Biochemist: Which surface of our target, the bacterial addiction module toxin RelE, does this antibody Fv cover?

The target sequence is: MGYKLSIEKPALKTLKKIPKPYKQKIIETINMLKDNPKPLGAKKLVGRDGWRIRINDYRIIYITKESISTILVISIGHRKNIYRH

The starting Fv is: VH: QVQLVESGGGVVRPGRSLRLSCAASGFIISDYDTNWVRQAPGKGLEWVAYITKYGLRQYYRDSVKGRFTISRDDSKNTLYLQMNSLRTEDTAVYYCARDGSSDIYNLDSIGTFDVWGLGTTVTVSS VL: DIVMTQSPLSLSVTPGEPASISCRSSQSFFDNNDNNDPDWYLQKPGHSPQLLIYLSSNRASGVPDRFSGSGSGTEYTLKISRVEAEDVGVYYCMQDYHYTYTFGQGTKLEIK

Predicted structure:
């Protein structure tokens, strides 16, 4: 059916600070992952488990935990800052 | 009417165990991350442990790692803290707290510890 | 290990006068997915703590506008423009880093 959604605290705190037009787009994209965890535009990370989606200058890093049907959003950040993940 | 109520505190000798419970009412605990925070007599607040919603991850302050276990039973709307190998420095009032930033559609609601319980007292003495 | 240092640890204020409490982090975090912006909590005598300010400067619901927060980097300040009797208690700043949380040692506010 659908996936459950969990978002790590640092990602949530970053999302709170993002300006409204981009914030809304990011929220909509994250919510769509519950129905389709690998949407068009999602790219698999090189050398590690997980996926990324780009929205303007922001990137969303997430993993799918298929055994419990859950999407875990690890980070949301400006492309300059996402290198820490 | 959102509420958290702790129970299970008491007086024990060092080396013994206690299990704290935190009953949630007025909201569904499975939708939120939750924490334990403690306060020694006459001292400040000290974070103890954190569990994510759905129980995916648990985090602990260094001084309690290996001795304390945070857990939850979402069917009973209840958070737990199992405290083993208790020491005198674990003497405190223990609070459970809800993390207010657990819902992406309600990011305007508030910051980290937005609902606190009433506290339960743990005393570890010889 | 992050240490949050509050100053002063005790403050005695005449009603109607301003009060200022500072909070210093031992480590600077830039806004690159790390949250540098602390929360502020008030614990009134005999009560559980309550959220006052989140993300450095945002008032929680029901918090009077005489409370304000500011700061950046490692230095943050909570101000009360006109202290009232109901403001007595212990004020704590709190910062999170990578799922760990650190409170300041607390500032006790009393009325002269």
């Amino acid at each position: 059916m659908g996936y459950k959604l969990s978002i790590e605290k640092p990602a949530l705190k970053t999302l709170k600070k993002i300006p409204k037009p981009y914030k809304q787009k990011i929220i909509e994209t994250i919510n769509m992952l519950k129905d389709n965890p690998k949407p068009l535009g999602a790219k698999k990370l090189v050398g590690r488990d997980g996926w990324r989606i780009r929205i303007n200058d922001y990137r969303i890093i997430y993993i799918t935990k298929e055994s419990i049907s859950t999407i875990l959003v690890i980070s949301i950040g400006h492309r300059k800052n996402i290198y820490r993940h | 009417q959102v509420q958290l109520v702790e129970s299970g505190g008491g007086v024990v000798r060092p080396g013994r165990s206690l299990r704290l419970s935190c009953a949630a009412s007025g909201f569904i605990i499975s939708d939120y991350d939750t924490n334990w925070v403690r306060q020694a007599p006459g001292k400040g607040l000290e974070w103890v442990a954190y569990i994510t919603k759905y129980g995916l991850r648990q985090y602990y302050r260094d001084s309690v790692k290996g001795r304390f276990t945070i857990s939850r039973d979402d069917s009973k709307n209840t958070l737990y803290l199992q405290m083993n190998s208790l020491r005198t420095e674990d003497t405190a009032v223990y609070y459970c707290a809800r993390d207010g930033s657990s819902d992406i559609y309600n990011l305007d609601s508030i910051g980290t510890f937005d609902v606190w319980g009433l506290g339960t007292t743990v005393t570890v003495s010889s | 290990d992050i240490v949050m240092t509050q100053s002063p640890l005790s403050l005695s204020v005449t009603p109607g006068e301003p009060a200022s409490i500072s909070c210093r982090s031992s480590q600077s975090f830039f806004d690159n997915n790390d949250n540098n912006d602390p929360d502020w909590y008030l614990q009134k005598p005999g009560h559980s703590p309550q959220l006052l300010i989140y993300l450095s400067s945002n008032r929680a619901s029901g918090v009077p506008d005489r409370f304000s927060g500011s700061g950046s980097g490692t230095e943050y300040t909570l101000k009360i423009s006109r202290v009232e009797a109901e403001d007595v208690g212990v004020y704590y700043c709190m910062q999170d880093y990578h799922y760990t949380y650190t409170f300041g040692q607390g500032t006790k506010l009393e009325i002269k």

Structural biologist: Mainly a strand and a lysine-rich helix near the N-terminus. Structures and binding changes alike are computed for each variant, not measured. Numbering is sequential along each chain; antibody residues carry VH or VL, and the rest are RelE's. The template is the best design so far.

Biochemist: What do VH Ser102Val, VL Asn35Glu and VL Tyr99Lys do together?

Structural biologist: The serine grazes Leu12, the asparagine grazes Lys17, and the tyrosine lies against Glu8 and Pro10, hydrogen-bonding to Glu8. Predicted binding is about unchanged. The lysine forms a salt bridge with Glu8, perhaps just offsetting the lost ring contacts.

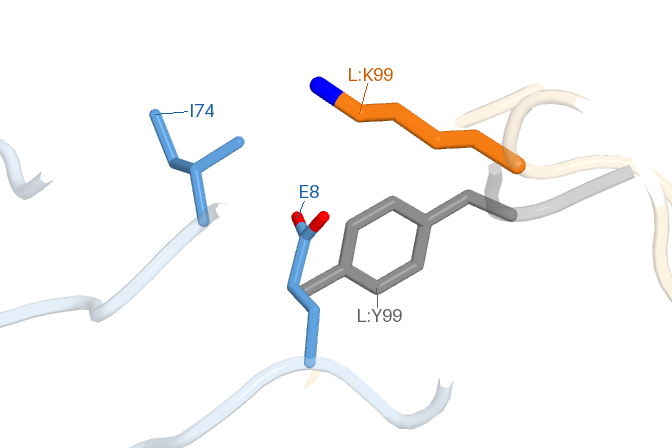
VL Tyr99Lys near target Glu8 and Ile74, with the old side chain overlaid in gray, the new one orange and target residues blue. Each close-up shows one of several predicted models, with close polar atoms joined by dashes; the text counts only contacts that most of the models share.

Biochemist: And VL Asn32Ser with VL Asn33Asp?

Structural biologist: Both asparagines brush Asn81. The design scores level with the template. Neither replacement holds a contact, suggesting those touches matter little.

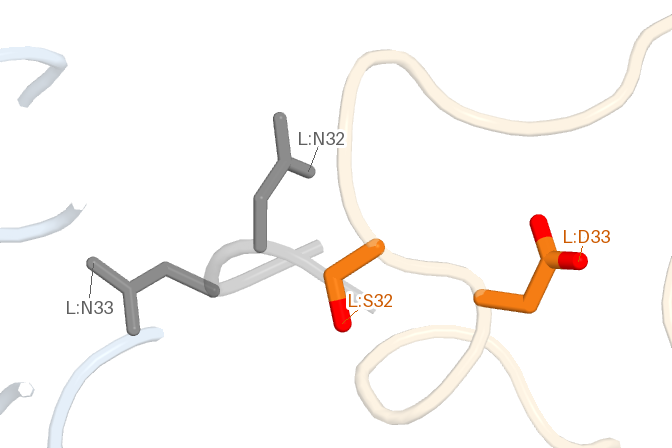
VL Asn32Ser and VL Asn33Asp, with the old binder laid onto the new pose.

Biochemist: What about VL Asn32Ser alone?

Structural biologist: Again the asparagine only brushes Asn81, and the predicted effect is neutral. Serine hydrogen-bonds to Asn81, which may merely replace a bond to water.

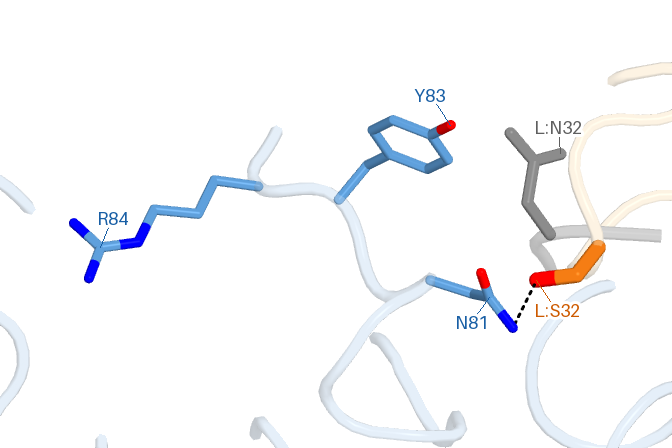
VL Asn32Ser with target Asn81, Tyr83 and Arg84.

Biochemist: How do VH Arg57Tyr and VH Ile110Tyr fare?

Structural biologist: The arginine pairs with Glu8; the isoleucine has no steady partner. Predicted affinity stays similar. The pose shifts, VH Tyr57 meets Leu72, and VH Tyr110 finds no lasting contact. Nonpolar contact may compensate for the lost salt bridge.

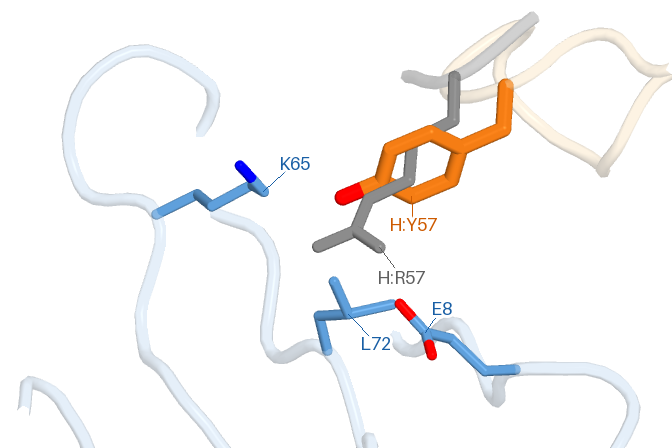
VH Arg57Tyr with target Glu8, Lys65 and Leu72.

Biochemist: And VL Asn32Tyr plus VL Tyr97Gln?

Structural biologist: The originals lightly touch Asn81 and Arg84, respectively. Predicted binding holds steady. Both touches disappear, so they seem dispensable in this template.

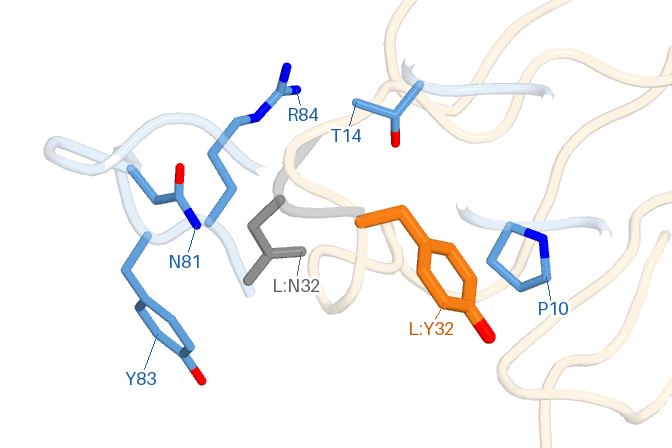
VL Asn32Tyr with target residues including Asn81, Tyr83 and Arg84.

Biochemist: What does VL His98Tyr do?

Structural biologist: The histidine makes no consistent contact, and the swap scores alongside the template. Tyrosine just reaches Pro10, while VH Tyr105 loses its packing against Asn31.

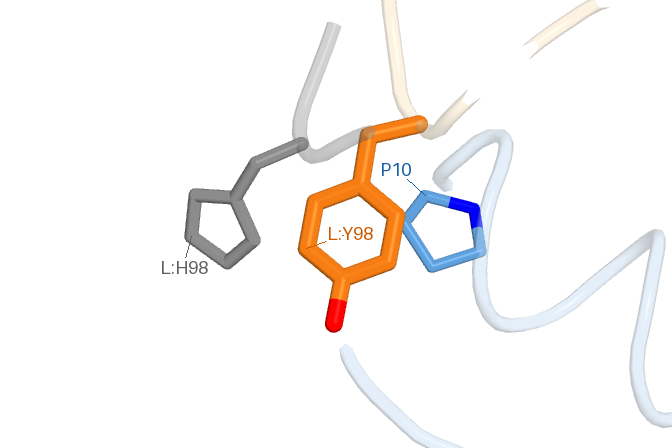
VL His98Tyr beside target Pro10.

Biochemist: And VL Asp96Leu?

Structural biologist: The aspartate forms a salt bridge with Lys13. Predicted binding is improved, and this becomes the template. Leucine rests against both Lys9 and Lys13. A lysine has a long hydrocarbon stem beneath its charge, and covering two stems is probably worth more here than one charge pair.

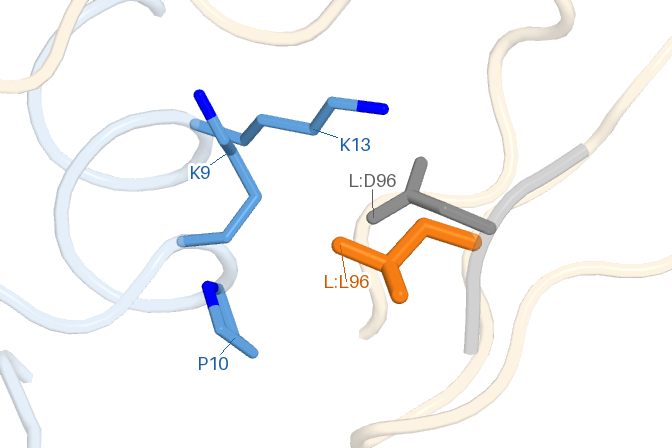
VL Asp96Leu with target Lys9, Pro10 and Lys13.

Biochemist: What about VH Tyr59Lys with VH Asp108Trp?

Structural biologist: The tyrosine hydrogen-bonds to Glu8, and the aspartate skims Lys16. The pair is predicted to weaken binding. Neither newcomer engages RelE, and contacts from VH Leu56 to Thr70 and VL Tyr99 to Glu8 vanish. A looser hold on Glu8 may contribute, though neither swap is isolated.

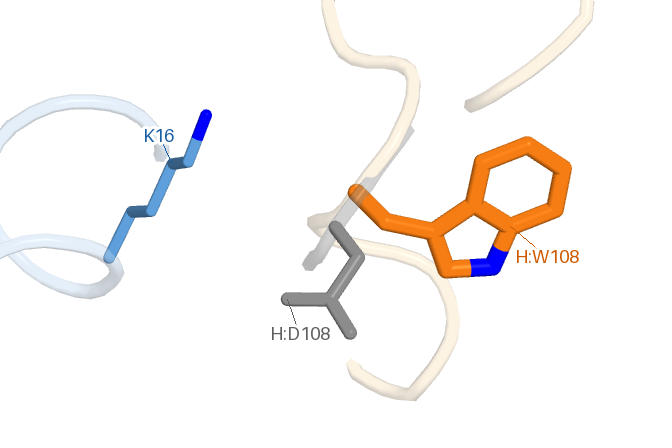
VH Asp108Trp near target Lys16.

Biochemist: How does VH Arg57Phe compare?

Structural biologist: The arginine now touches Leu72 while pairing with Glu8. Predicted affinity is lower. Phenylalanine keeps only Leu72, and VH Tyr59 and VL Tyr99 also lose Glu8 contacts. That wider loss may be the cost, since tyrosine here drops the salt bridge without penalty in a different background and pose.

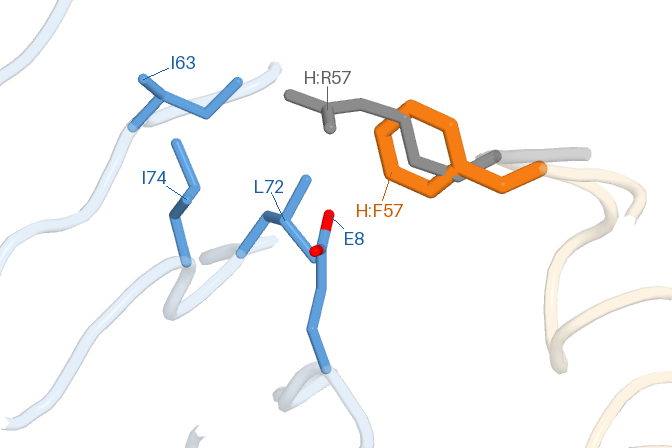
VH Arg57Phe with target Glu8, Ile63, Leu72 and Ile74.

Biochemist: And VH Tyr54Phe, VL His98Tyr and VL Tyr99Val?

Structural biologist: VH Tyr54 lies on Lys4 and Ser6, VL His98 grazes Pro10, and VL Tyr99 covers Glu8 and Pro10. The predicted effect is positive, so all three enter the template. Phenylalanine keeps the same partners, while both new VL residues sit against Pro10. Enclosing that nonpolar ring may help, but no single swap can take credit.

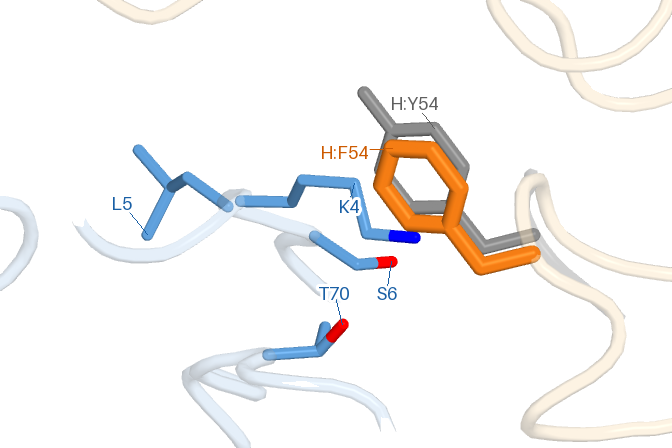
VH Tyr54Phe with target Lys4, Leu5, Ser6 and Thr70.

Biochemist: What happens with VH Lys53Pro, VH Phe54Tyr and VL Leu96Asp?

Structural biologist: The lysine touches Ser6 and hydrogen-bonds to Leu5's backbone, the phenylalanine meets Lys4 and Ser6, and the leucine covers Lys9 and Lys13. This design scores far below the template. In a shifted pose, proline, which cannot donate that bond, only grazes Ser6; tyrosine keeps Lys4; aspartate pairs with Lys13 but leaves Lys9. Undoing the favorable leucine probably explains part of the drop.

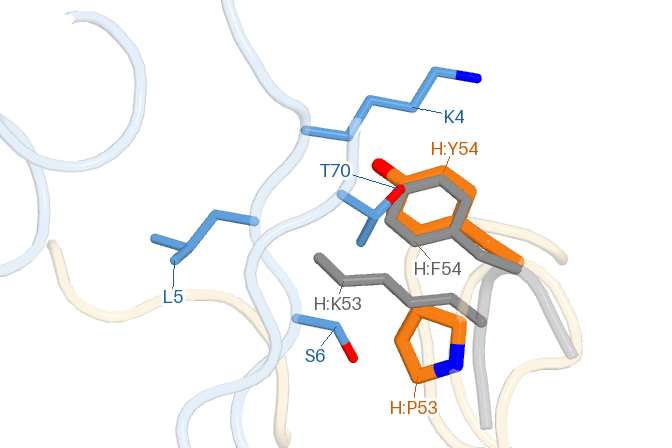
VH Lys53Pro and VH Phe54Tyr with target Lys4, Leu5, Ser6 and Thr70.

Biochemist: And VL Tyr97Thr?

Structural biologist: The tyrosine hardly reaches Lys13. Predicted binding is greatly reduced. Threonine has no stable contact; elsewhere VH Lys53 loses Leu5 and Ser6, and VH Ile110 loses Leu12, although other contacts form. Local contacts don't explain so large a drop, especially as glutamine is tolerated here in an earlier design.

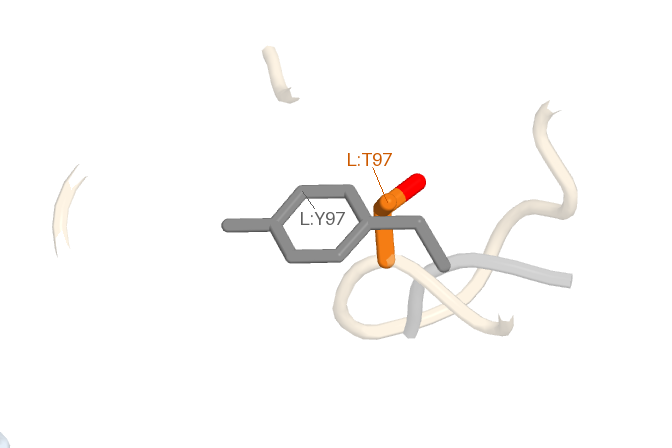
A close-up of VL Tyr97Thr.

Biochemist: What about VH Thr52Ile with VH Phe54Tyr?

Structural biologist: The threonine skims Glu8, and the phenylalanine rests on Lys4 and Ser6. Predicted affinity is higher, and both swaps join the template. Isoleucine fits against Ser6 and Glu8, tyrosine against Lys4, Leu5 and Thr70, and VH Leu56 gains Lys65. Broader coverage of the strands plausibly outweighs the loss of VH Lys53's bond to Leu5.

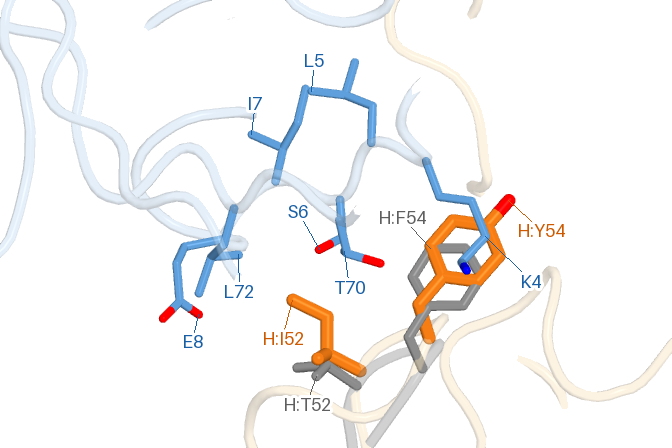
VH Thr52Ile and VH Phe54Tyr with target residues including Lys4, Leu5, Ser6, Glu8 and Thr70.

Biochemist: And VL Asp31Ile?

Structural biologist: The aspartate has no firm partner in this template. Predicted binding is essentially unchanged. Isoleucine finds none either, presumably lying outside the interface.

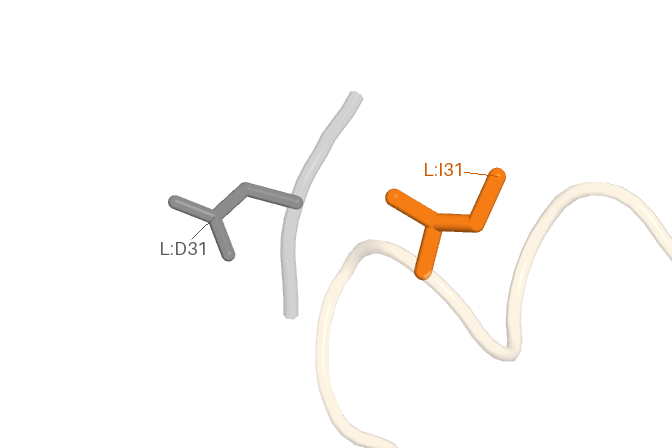
VL Asp31Ile, with the old binder laid onto the new pose.

Biochemist: What does VL Tyr98Glu do?

Structural biologist: The tyrosine leans on Pro10. The design scores about the same. Glutamate only brushes Lys9 and Pro10, so a ring seems optional here.

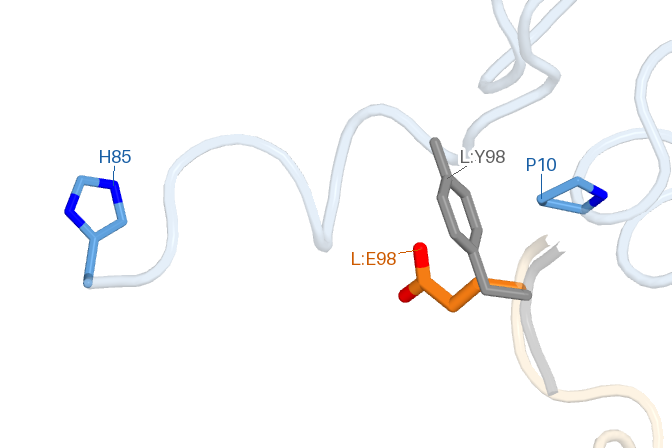
VL Tyr98Glu with target Pro10 and His85.

Biochemist: And VH Tyr105Asn, VH Ser109Thr and VL Val99Tyr?

Structural biologist: The tyrosine touches Ile27 and hydrogen-bonds to Asn31, the serine lacks a partner, and the valine meets Pro10. The predicted effect is neutral. Asparagine grazes Ile27 and Asn31, threonine stays unengaged, and the new tyrosine covers Glu8 and Pro10. Losses and gains may cancel.

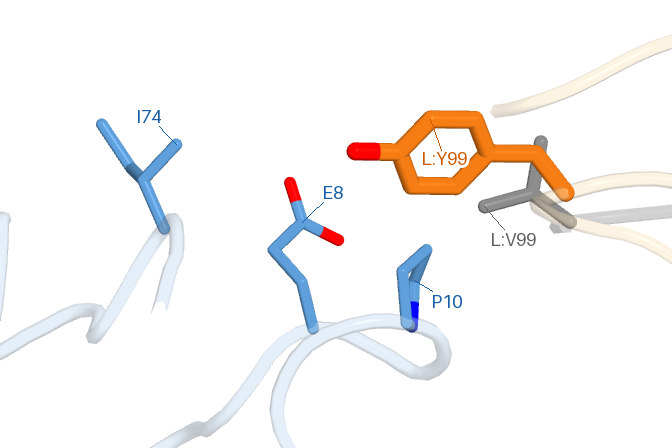
VL Val99Tyr with target Glu8, Pro10 and Ile74.

Biochemist: How about VL Leu55Ile?

Structural biologist: The leucine makes glancing contact with Lys16. Predicted affinity is about level. Isoleucine does likewise, as might be expected of a similar side chain at the rim.

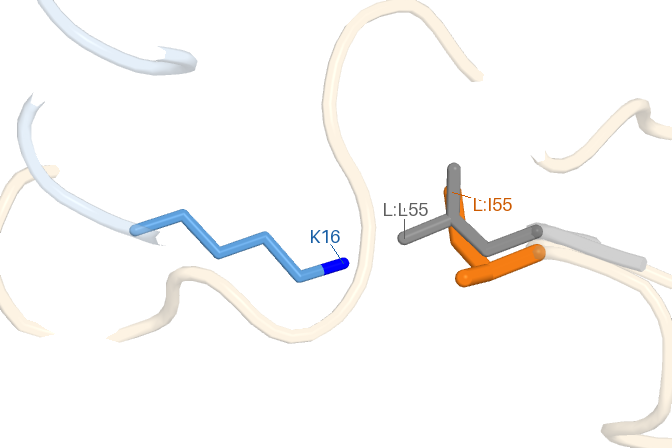
VL Leu55Ile beside target Lys16.

Biochemist: And VH Tyr50Glu, VH Asp99Tyr and VL Phe30Tyr?

Structural biologist: The tyrosine grazes Lys9, the aspartate forms a salt bridge with it, and the phenylalanine has no regular contact. The predicted effect is strongly negative. Glutamate now pairs with Lys9, VH Tyr99 presses against it, and VL Tyr30 remains unengaged. VH Ile110 and VL Leu96 lose their packing on Lys13. Crowding around Lys9 may disturb the fit, but the swaps aren't separated.

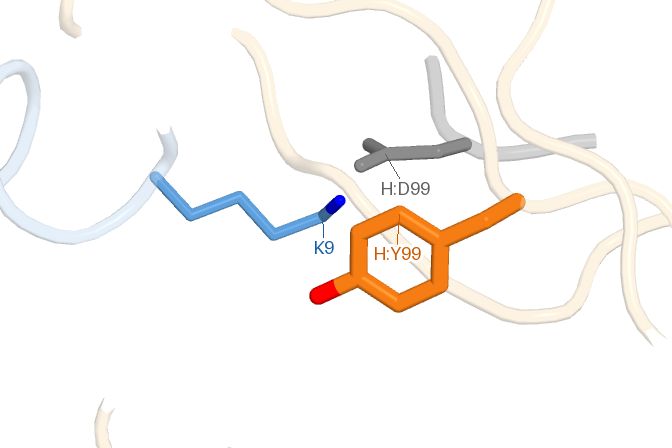
VH Asp99Tyr beside target Lys9.

Biochemist: Which design ranks highest overall?

Structural biologist: The one carrying VH Thr52Ile, VL Asp96Leu, VL His98Tyr and VL Tyr99Val, with VH Tyr54 as at the start. Its predicted binding is far above the starting Fv's, and its interface is modelled with confidence.

Its sequence is: VH: QVQLVESGGGVVRPGRSLRLSCAASGFIISDYDTNWVRQAPGKGLEWVAYIIKYGLRQYYRDSVKGRFTISRDDSKNTLYLQMNSLRTEDTAVYYCARDGSSDIYNLDSIGTFDVWGLGTTVTVSS VL: DIVMTQSPLSLSVTPGEPASISCRSSQSFFDNNDNNDPDWYLQKPGHSPQLLIYLSSNRASGVPDRFSGSGSGTEYTLKISRVEAEDVGVYYCMQLYYVTYTFGQGTKLEIK

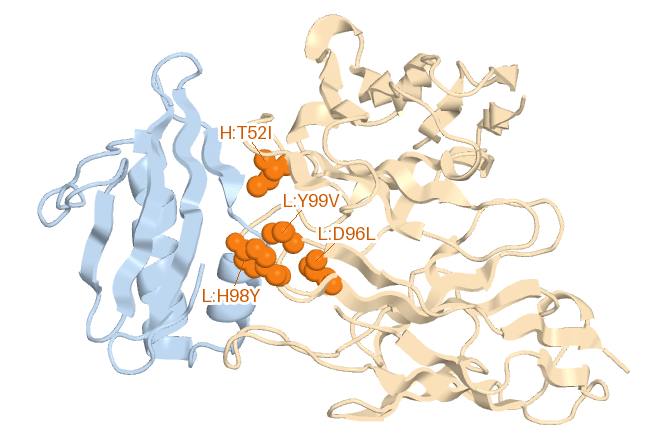
The whole complex, with RelE pale blue, the Fv pale orange and side chains that differ from the start as orange spheres.

Biochemist: So what does RelE want from a binder?

Structural biologist: The predictions favor nonpolar contact alongside selected charge pairs. The clearest case is VL Leu96 against Lys9 and Lys13. Along the strands, they favor branched VH Ile52 together with aromatic VH Tyr54, beside VH Lys53 and VH Leu56. In the best model, VH Arg57 and VH Tyr59 hold Glu8, acidic VH Asp33 and VH Asp99 pair with Lys9, and hydrophobic VH Ile104, VH Leu107 and VH Ile110 cover the helices, though most of these are not varied alone. VL positions 98 and 99, by Pro10, tolerate several side chains, and the swaps at VL 31 to 35 make little difference.

The predictions disfavor aspartate at VL 96, threonine at VL 97 and phenylalanine at VH 57. Less certainly, because those swaps come in groups, they argue against proline at VH 53, lysine at VH 59 and a bulky ring at VH 99. Even on this lysine-rich surface, an added salt bridge does not guarantee higher predicted affinity.